# A nanobody against a KTSC domain-containing protein

The target is a KTSC domain-containing protein from the Rhizobium/Agrobacterium group.

Target sequence: MMPVTVKMSAWQQDQLVREPTLLTAVGLRETLLVTLDYDEARVNFVCRRVEETGTYELEGLPDTVVYTFEKILHS

Starting nanobody, numbered sequentially along the chain: EVQLVESGGGLVQAGGSLGLSCSASGLILDLVANGWYRQAPGKQREFVARIVPSGRTEYADTVKGRFTISRDNAKNTVYLQMNSLKPEDTAVYYCSSLDLLGRDYWGQGTLVTVSS

Backbone model:
């Protein structure tokens, strides 16, 4: 079982607002479930989209901070 | 730019009620954990209430049954309804948000004074 690394980024008006965070797949799930207490269906959806498509963007508006997740390949 | 702006503070008699609002710009509130904290003069800031993205709420023991936190996602606003107020509830109340990267955002605070 290979560990999966996910880059979590925050953007505002197409600019990074700080250094991205690298997480394991377990770390991403823990962040969403425990730190933010997202409901489990949302957590499962995000984690599956990142695994299957390699990227996912939480729904946002142009003026808001938008959160993205990117699976790191070749680690 | 992220801004949290509290409103609704004021002077109220013991036993009365007061509602606070926190309007957010630059954040989508249902993606982050939102809360209220308060700081009385000479004391440390203390947790009052929290609402998480799922809608689950948590309260400090000192306010359970008297205070209610809620969120209106369409207005991007978090509320704190305070009932059965006591003089010890006197404090500056701060709205806060905690995002996915662990960053805390804070408002400037709104003063609530409860007189006997």
């Amino acid at each position: 079982m290979m560990p999966v690394t996910v880059k979590m980024s925050a953007w505002q008006q197409d600019q990074l607002v700080r250094e991205p965070t690298l997480l394991t797949a377990v770390g991403l799930r823990e962040t969403l479930l425990v730190t933010l207490d997202y409901d489990e269906a949302r957590v499962n959806f995000v984690c599956r989209r990142v695994e299957e498509t390699g990227t996912y963007e939480l729904e946002g508006l142009p003026d808001t901070v938008v959160y993205t997740f990117e699976k790191i390949l070749h680690s | 730019e992220v801004q949290l702006v509290e409103s609704g503070g004021g002077l109220v008699q013991a036993g009365g009620s007061l509602g606070l609002s926190c309007s957010a710009s630059g954040l989508i509130l249902d993606l982050v954990a939102n809360g209220w904290y308060r700081q009385a003069p000479g004391k440390q800031r203390e947790f009052v209430a929290r609402i998480v993205p799922s809608g689950r709420t948590e309260y400090a023991d000192t306010v359970k049954g008297r205070f209610t936190i809620s969120r209106d996602n369409a207005k991007n606003t978090v509320y704190l309804q305070m009932n059965s107020l006591k003089p010890e509830d006197t404090a500056v109340y701060y709205c806060s948000s905690l995002d996915l990267l662990g960053r805390d955002y804070w408002g400037q605070g709104t003063l609530v004074t409860v007189s006997s």

All structures and outcomes here are computed predictions rather than measurements.

## Step 1: P53L and L101W

Binder P53 in CDR2 becomes leucine, and L101 in CDR3 becomes tryptophan. Neither has known contacts, since the starting design cannot be placed reliably on the target. The variant is predicted to bind worse and is dropped. It also lacks a reliable pose, so contacts cannot explain the decline.

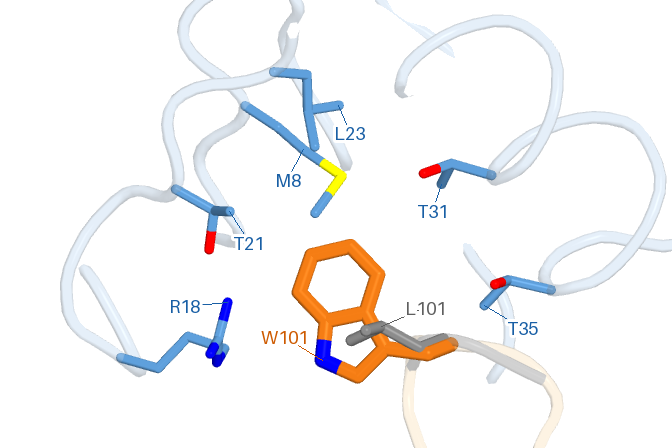
L101W near target M8, R18 and T21, with the old binder laid onto the new pose (old side chain gray, new orange, target blue). Throughout, dashed lines are the polar contacts of just the one model drawn; the text counts only contacts that most of the models share.

## Step 2: V32T and S54N

Binder V32 in CDR1 gains a hydroxyl and S54 in CDR2 becomes an amide, again at positions without established contacts. The variant is expected to bind less strongly than the starting design, which is kept. The pose remains uncertain, and the cause is unclear.

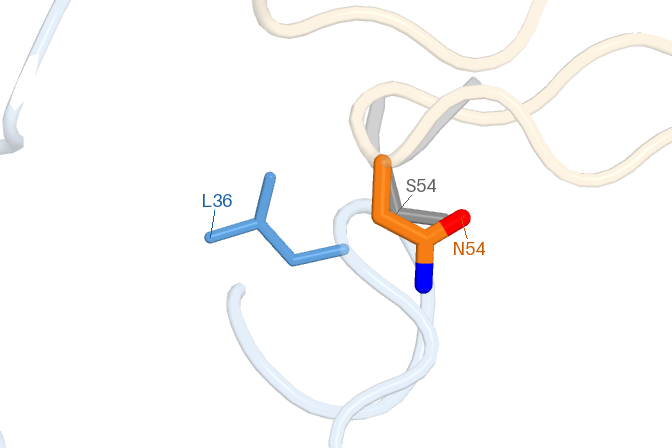
S54N near target L36, with the old binder laid onto the new pose.

## Step 3: R103Y

In CDR3, binder R103, which has no defined partner, becomes tyrosine. The mutation strengthens predicted binding, and the variant becomes the working design. A credible pose emerges, with Y103 against target R18. An arginine here would probably be repelled by R18, whereas an aromatic ring can lie against its flat, charged end.

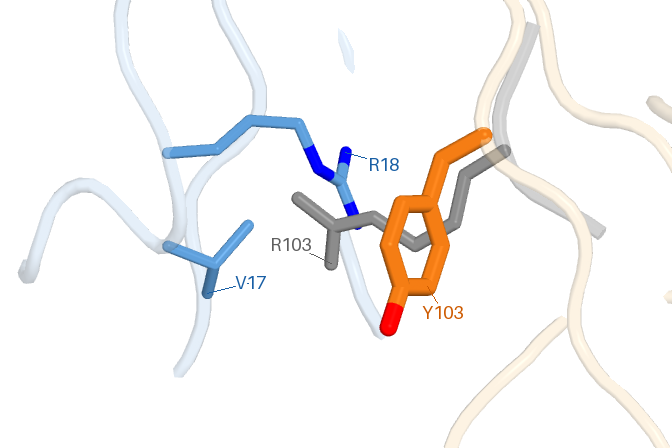
R103Y beside target V17 and R18.

## Step 4: G26K and Y103D

Binder G26 in CDR1, which forms a backbone-to-backbone hydrogen bond with target V65, becomes lysine. Y103, resting on target R18, becomes aspartate. Versus the working design, the pair is predicted to bind far worse and is discarded. The pose is no longer reliable. Aspartate complements the charge of R18, but losing the ring or the flexible glycine may outweigh that.

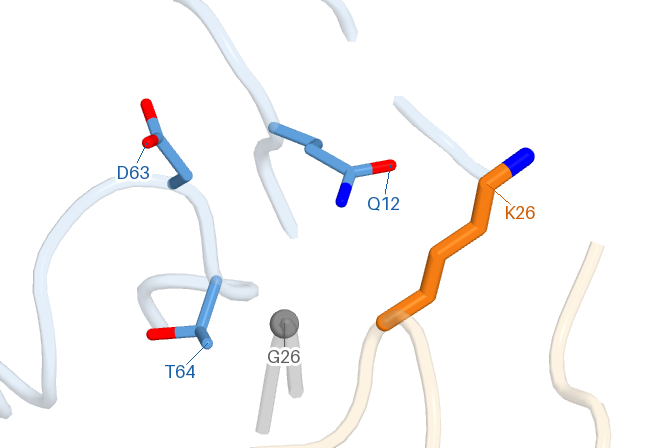
G26K near target Q12, D63 and T64.

## Step 5: L31N

Binder L31 in CDR1 lies against target L58 and Y67, and its backbone hydrogen-bonds to Y38. The asparagine variant is predicted to bind about as well and is not adopted. N31 keeps the Y38 and L58 contacts, loses Y67, and adds hydrogen bonds to target R42 and the E59 backbone. The site appears partly polar, so new bonds may offset lost packing.

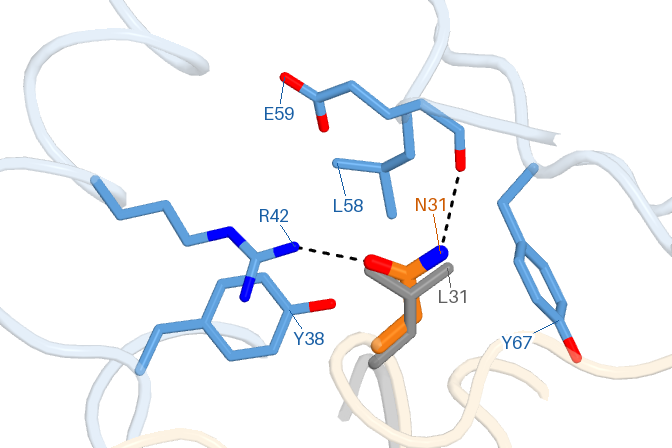
L31N among target Y38, R42, L58, E59 and Y67.

## Step 6: S54V and Y103F

Binder S54 hydrogen-bonds to both the side chain and backbone of target D37, while Y103 leans on target R18. Both mutations remove a hydroxyl. The variant is expected to bind far less strongly than the working design and is set aside. It has no dependable pose. Valine's side chain cannot hydrogen-bond to D37, a plausible cause, though the mutations are not separated here.

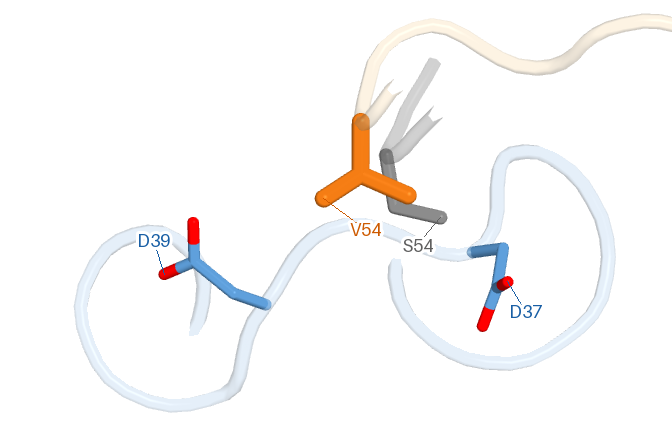
S54V near target D37 and D39.

## Step 7: L27M

Binder L27 in CDR1, which only grazes target T64, V65 and Y67, becomes methionine. This weakens predicted binding, so leucine stays. The variant cannot be placed with confidence. Such light contacts explain little, although leucine might help to shape CDR1.

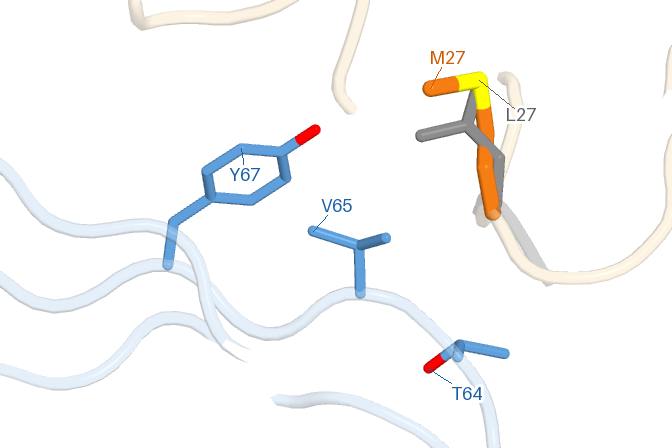
L27M near target T64, V65 and Y67.

## Step 8: P53S and L101A

Binder P53, against target L36 and Y38, becomes serine. L101, against target M8, A10, R18 and Y67, becomes alanine. Versus the working design, the variant is modelled as binding far worse and is dropped. No firm pose survives. Both mutations remove packing surface, and serine also loosens CDR2, so either could be responsible.

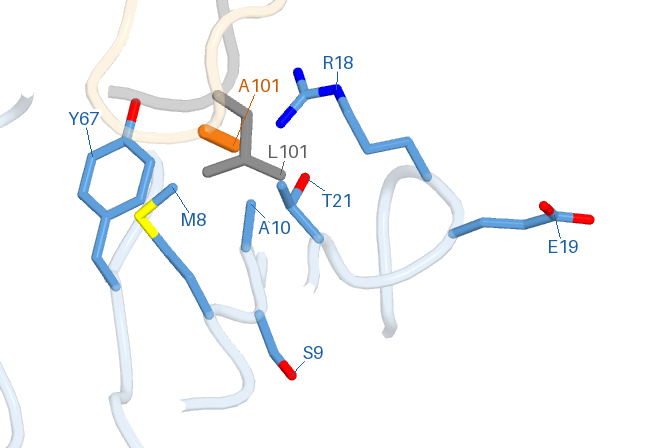
L101A near target M8, A10, R18 and Y67.

## Step 9: I28V and G102L

Binder I28 in CDR1, touching target G60 and T64, shortens to valine. G102 in CDR3, with no lasting contact, becomes leucine. The variant is predicted to bind better and becomes the working design.

V28 keeps T64, while L102 just brushes the target helix at T31 and T35. Elsewhere, binder L27 gains packing with target V65, L98 gains L36, and the D30 backbone bonds to R42, although L100 loses M8. The benefit may come from the loops settling differently, and neither mutation can be credited alone.

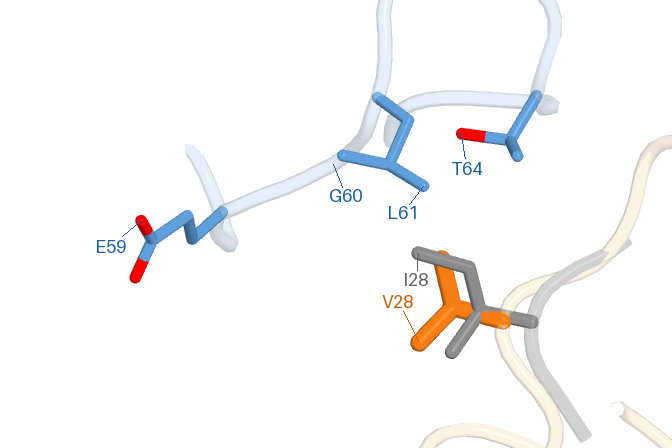
I28V beside target G60, L61 and T64.

## Step 10: G26R and Y105R

Arginine replaces binder G26, the backbone partner of target V65, and Y105 in CDR3, which hydrogen-bonds to target R18. The variant is expected to bind far less strongly than the working design and is discarded. Its placement is uncertain. R105 would bring like charge toward R18, and R26 may restrict the CDR1 backbone.

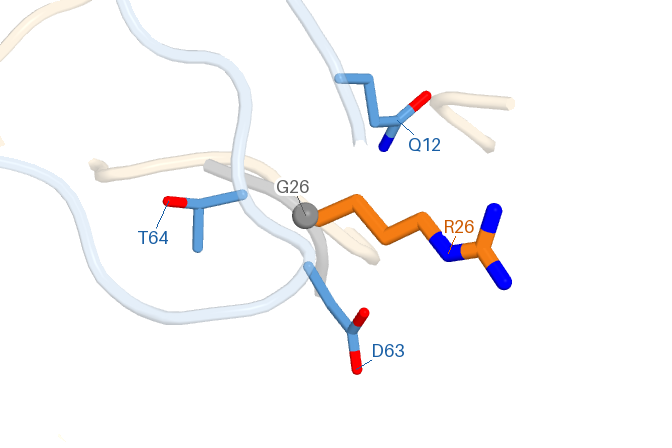
G26R near target Q12, D63 and T64.

## Step 11: L31I and L100V

Binder L31, which contacts target Y38, L58 and Y67, becomes isoleucine. L100 in CDR3, lying against target L32, L36, Y67 and F69, becomes valine. Together they strengthen predicted binding, and both enter the working design.

I31 keeps the same partners. V100 gives up target L32 but adds M8 and L58. Binder L102 settles onto target T35, while L27 loses V65 and L101 loses A10. The compact valine may sit more centrally in this hydrophobic patch, though the isoleucine could also contribute.

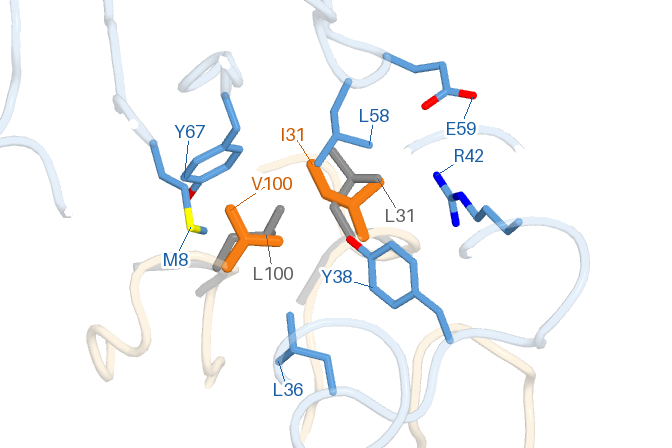
L100V and L31I among target M8, L36, Y38, L58 and Y67.

## Step 12: V28G and Y105I

Binder V28, now touching target G60 and T64, becomes glycine, and Y105, bonded to target R18, becomes isoleucine. Versus the working design, the pair is predicted to bind far worse and is not kept. The pose becomes unreliable. Glycine offers no side chain for packing and isoleucine none for hydrogen bonding, so both losses may matter.

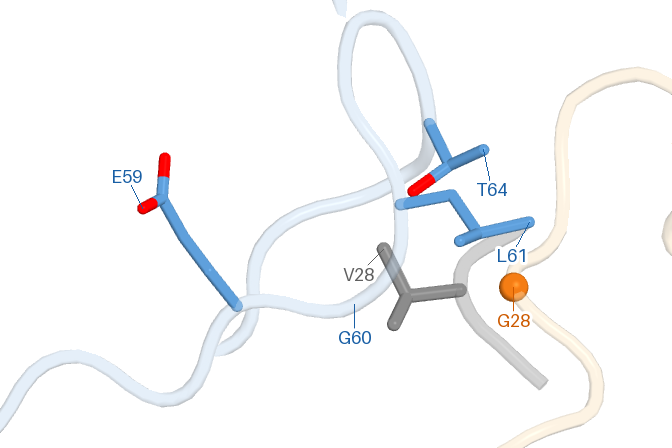
V28G near target G60, L61 and T64.

## Step 13: G26Y and V100I

Binder G26, paired with the target V65 backbone, becomes tyrosine. V100, amid target M8, L36, L58, Y67 and F69, becomes isoleucine. The variant is predicted to bind far worse and is dropped. Y26 keeps the backbone bond and adds target D63, while I100 loses only M8. These small shifts do not explain so large a decline, though strain at position 26 or crowding at 100 is possible.

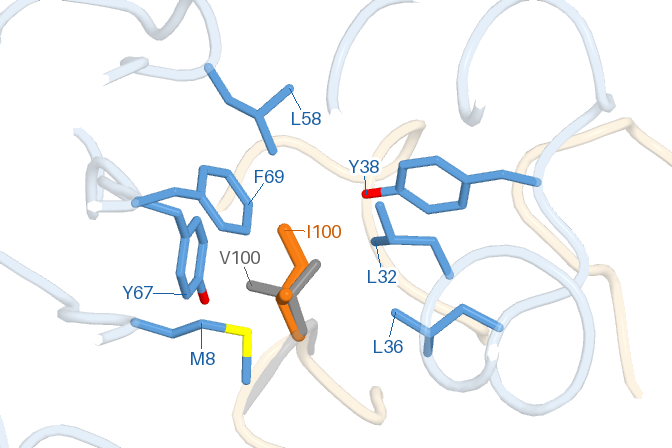
V100I among target M8, L36, L58, Y67 and F69.

## Step 14: G26Q and P53F

Glutamine replaces binder G26 opposite target V65, and phenylalanine replaces P53 against target Y38. The variant is expected to bind far less strongly than the working design and is set aside. No trustworthy pose remains. Glycine and proline both have distinctive backbone geometry, so either mutation may reshape a binding loop.

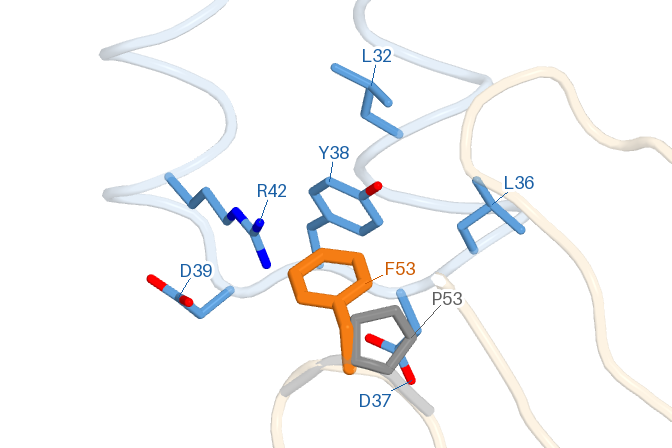
P53F near target L36, D37 and Y38, with the variant laid onto the earlier design's pose.

## Step 15: V52M and Y105Q

Binder V52 in CDR2, resting on target D37, becomes methionine, and Y105, bonded to target R18, becomes glutamine. The pair greatly weakens predicted binding and is discarded. The pose is again uncertain. Glutamine can hydrogen-bond but may lack tyrosine's reach and rigidity, and methionine's share is unknown.

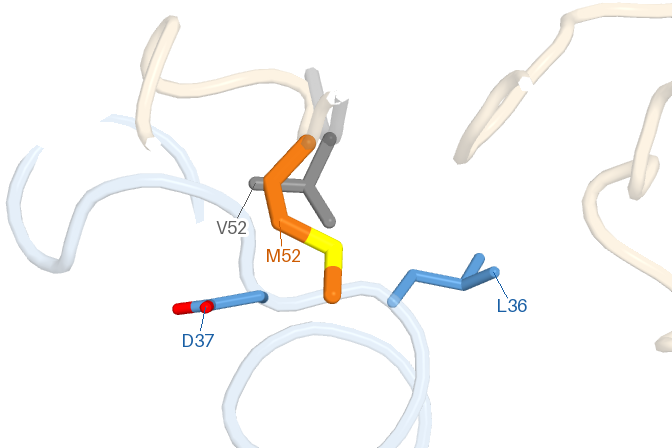
V52M near target L36 and D37, with the variant laid onto the earlier design's pose.

## Step 16: I31F

Binder I31, which meets target L58 and Y67 and bonds through its backbone to Y38, becomes phenylalanine. Versus the working design, the variant is computed to bind far worse, so isoleucine stays. F31 loses all three contacts and lies against target E59 instead. Binder V100 also loses target L58, despite small gains in CDR2. The ring is probably too bulky for a site that accepts leucine, isoleucine and asparagine.

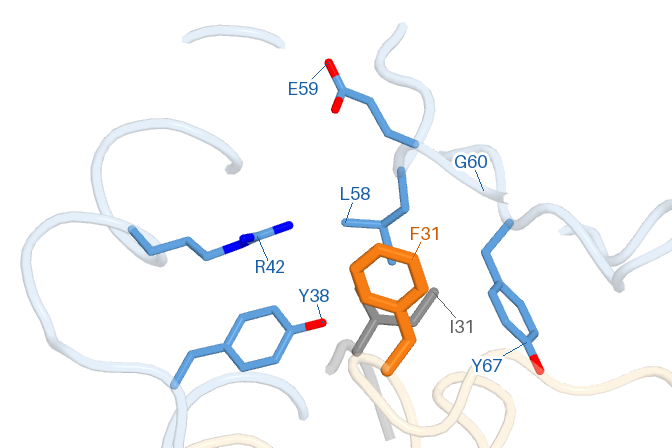
I31F among target Y38, L58, E59 and Y67.

## Step 17: V28T and I31T

Threonine replaces binder V28, against target G60 and T64, and I31, against target L58 and Y67. The variant is predicted to bind far worse and is dropped. It has no convincing pose. Polarity alone is an incomplete explanation, since N31 is tolerated in step 5. Threonine may be too short to make the same bonds, or position 28 may need to stay nonpolar.

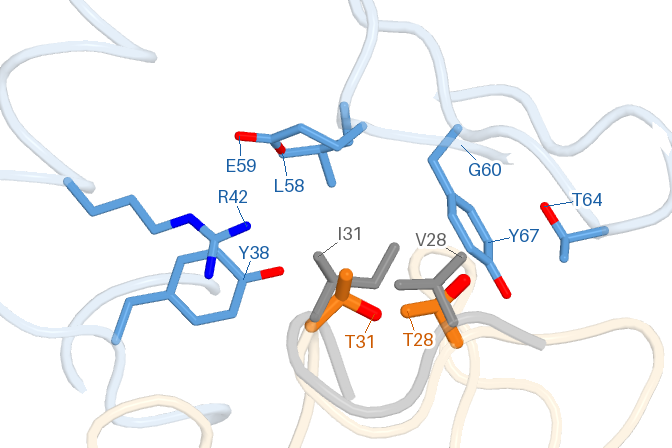
I31T and V28T near target L58, G60, T64 and Y67, with the variant laid onto the earlier design's pose.

## Step 18: V52Y and L101Q

Binder V52, touching target D37, becomes tyrosine. L101, lying against target M8, S9, R18 and Y67, becomes glutamine. The variant is expected to bind more strongly than the working design and replaces it.

Y52 spans target L36 and D37. Q101 still packs against M8 and R18, and now hydrogen-bonds to R18, T21 and the backbones of M8 and E19. Binder S54 gains a bond to target D37 and L27 gains packing with Y67, while V100 loses L58 and L102 loses T35. Glutamine seems to satisfy polar groups that leucine merely covers, although the broader tyrosine may share the credit.

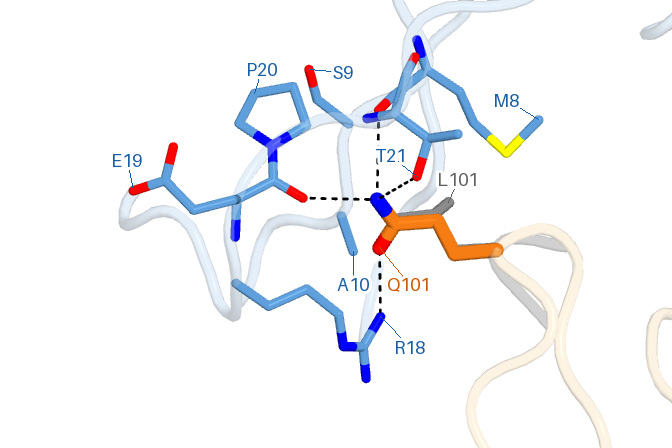
L101Q among target M8, R18, E19 and T21.

## Step 19: Y103F

Binder Y103, against target R18, loses its hydroxyl. This leaves predicted binding about as it is, and tyrosine is retained. F103 packs against R18 too, suggesting that the ring is what counts. It also points to S54V as the likelier cause in step 6, although the surrounding sequence differs.

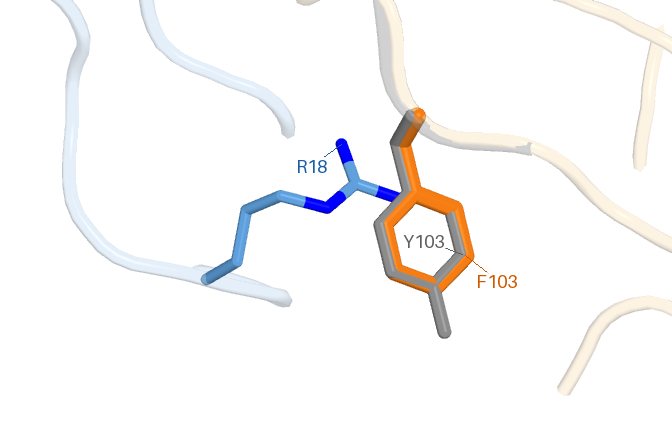
Y103F beside target R18.

## What the target wants from a binder

The best design overall comes from step 18 and carries I28V, L31I, V52Y, L100V, L101Q, G102L and R103Y. It has a confidently modelled interface and is predicted to bind far better than the start.

Final sequence: EVQLVESGGGLVQAGGSLGLSCSASGLVLDIVANGWYRQAPGKQREFVARIYPSGRTEYADTVKGRFTISRDNAKNTVYLQMNSLKPEDTAVYYCSSLDVQLYDYWGQGTLVTVSS

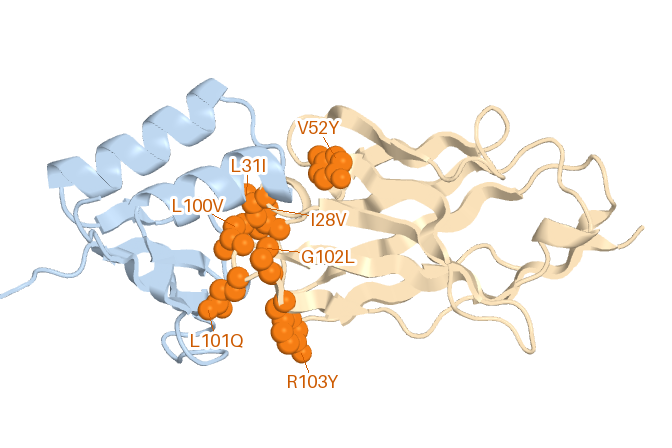
The final complex, with the target pale blue, the binder pale orange and side chains that differ from the start as orange spheres.

The predictions favor surrounding target R18 with complementary groups from CDR3: an aromatic ring at 103, a salt bridge from D99, and hydrogen bonds from Q101 and Y105. On the hydrophobic surface formed by target M8, L36, L58 and Y67, they favor moderate aliphatic side chains, namely binder I31, L98 and V100, with L27 and V28 alongside. In CDR2, Y52 and P53 cover target L36 and Y38, while S54 hydrogen-bonds to D37 and R56 forms a salt bridge with it.

The predictions disfavor arginine at binder position 103, a bulky ring at 31, methionine at 27 and, probably, loss of the S54 hydroxyl. Every variant that replaces G26, P53 or Y105 also fares worse. Each carries a second mutation, so keeping those three residues is a prudent inference rather than an established requirement.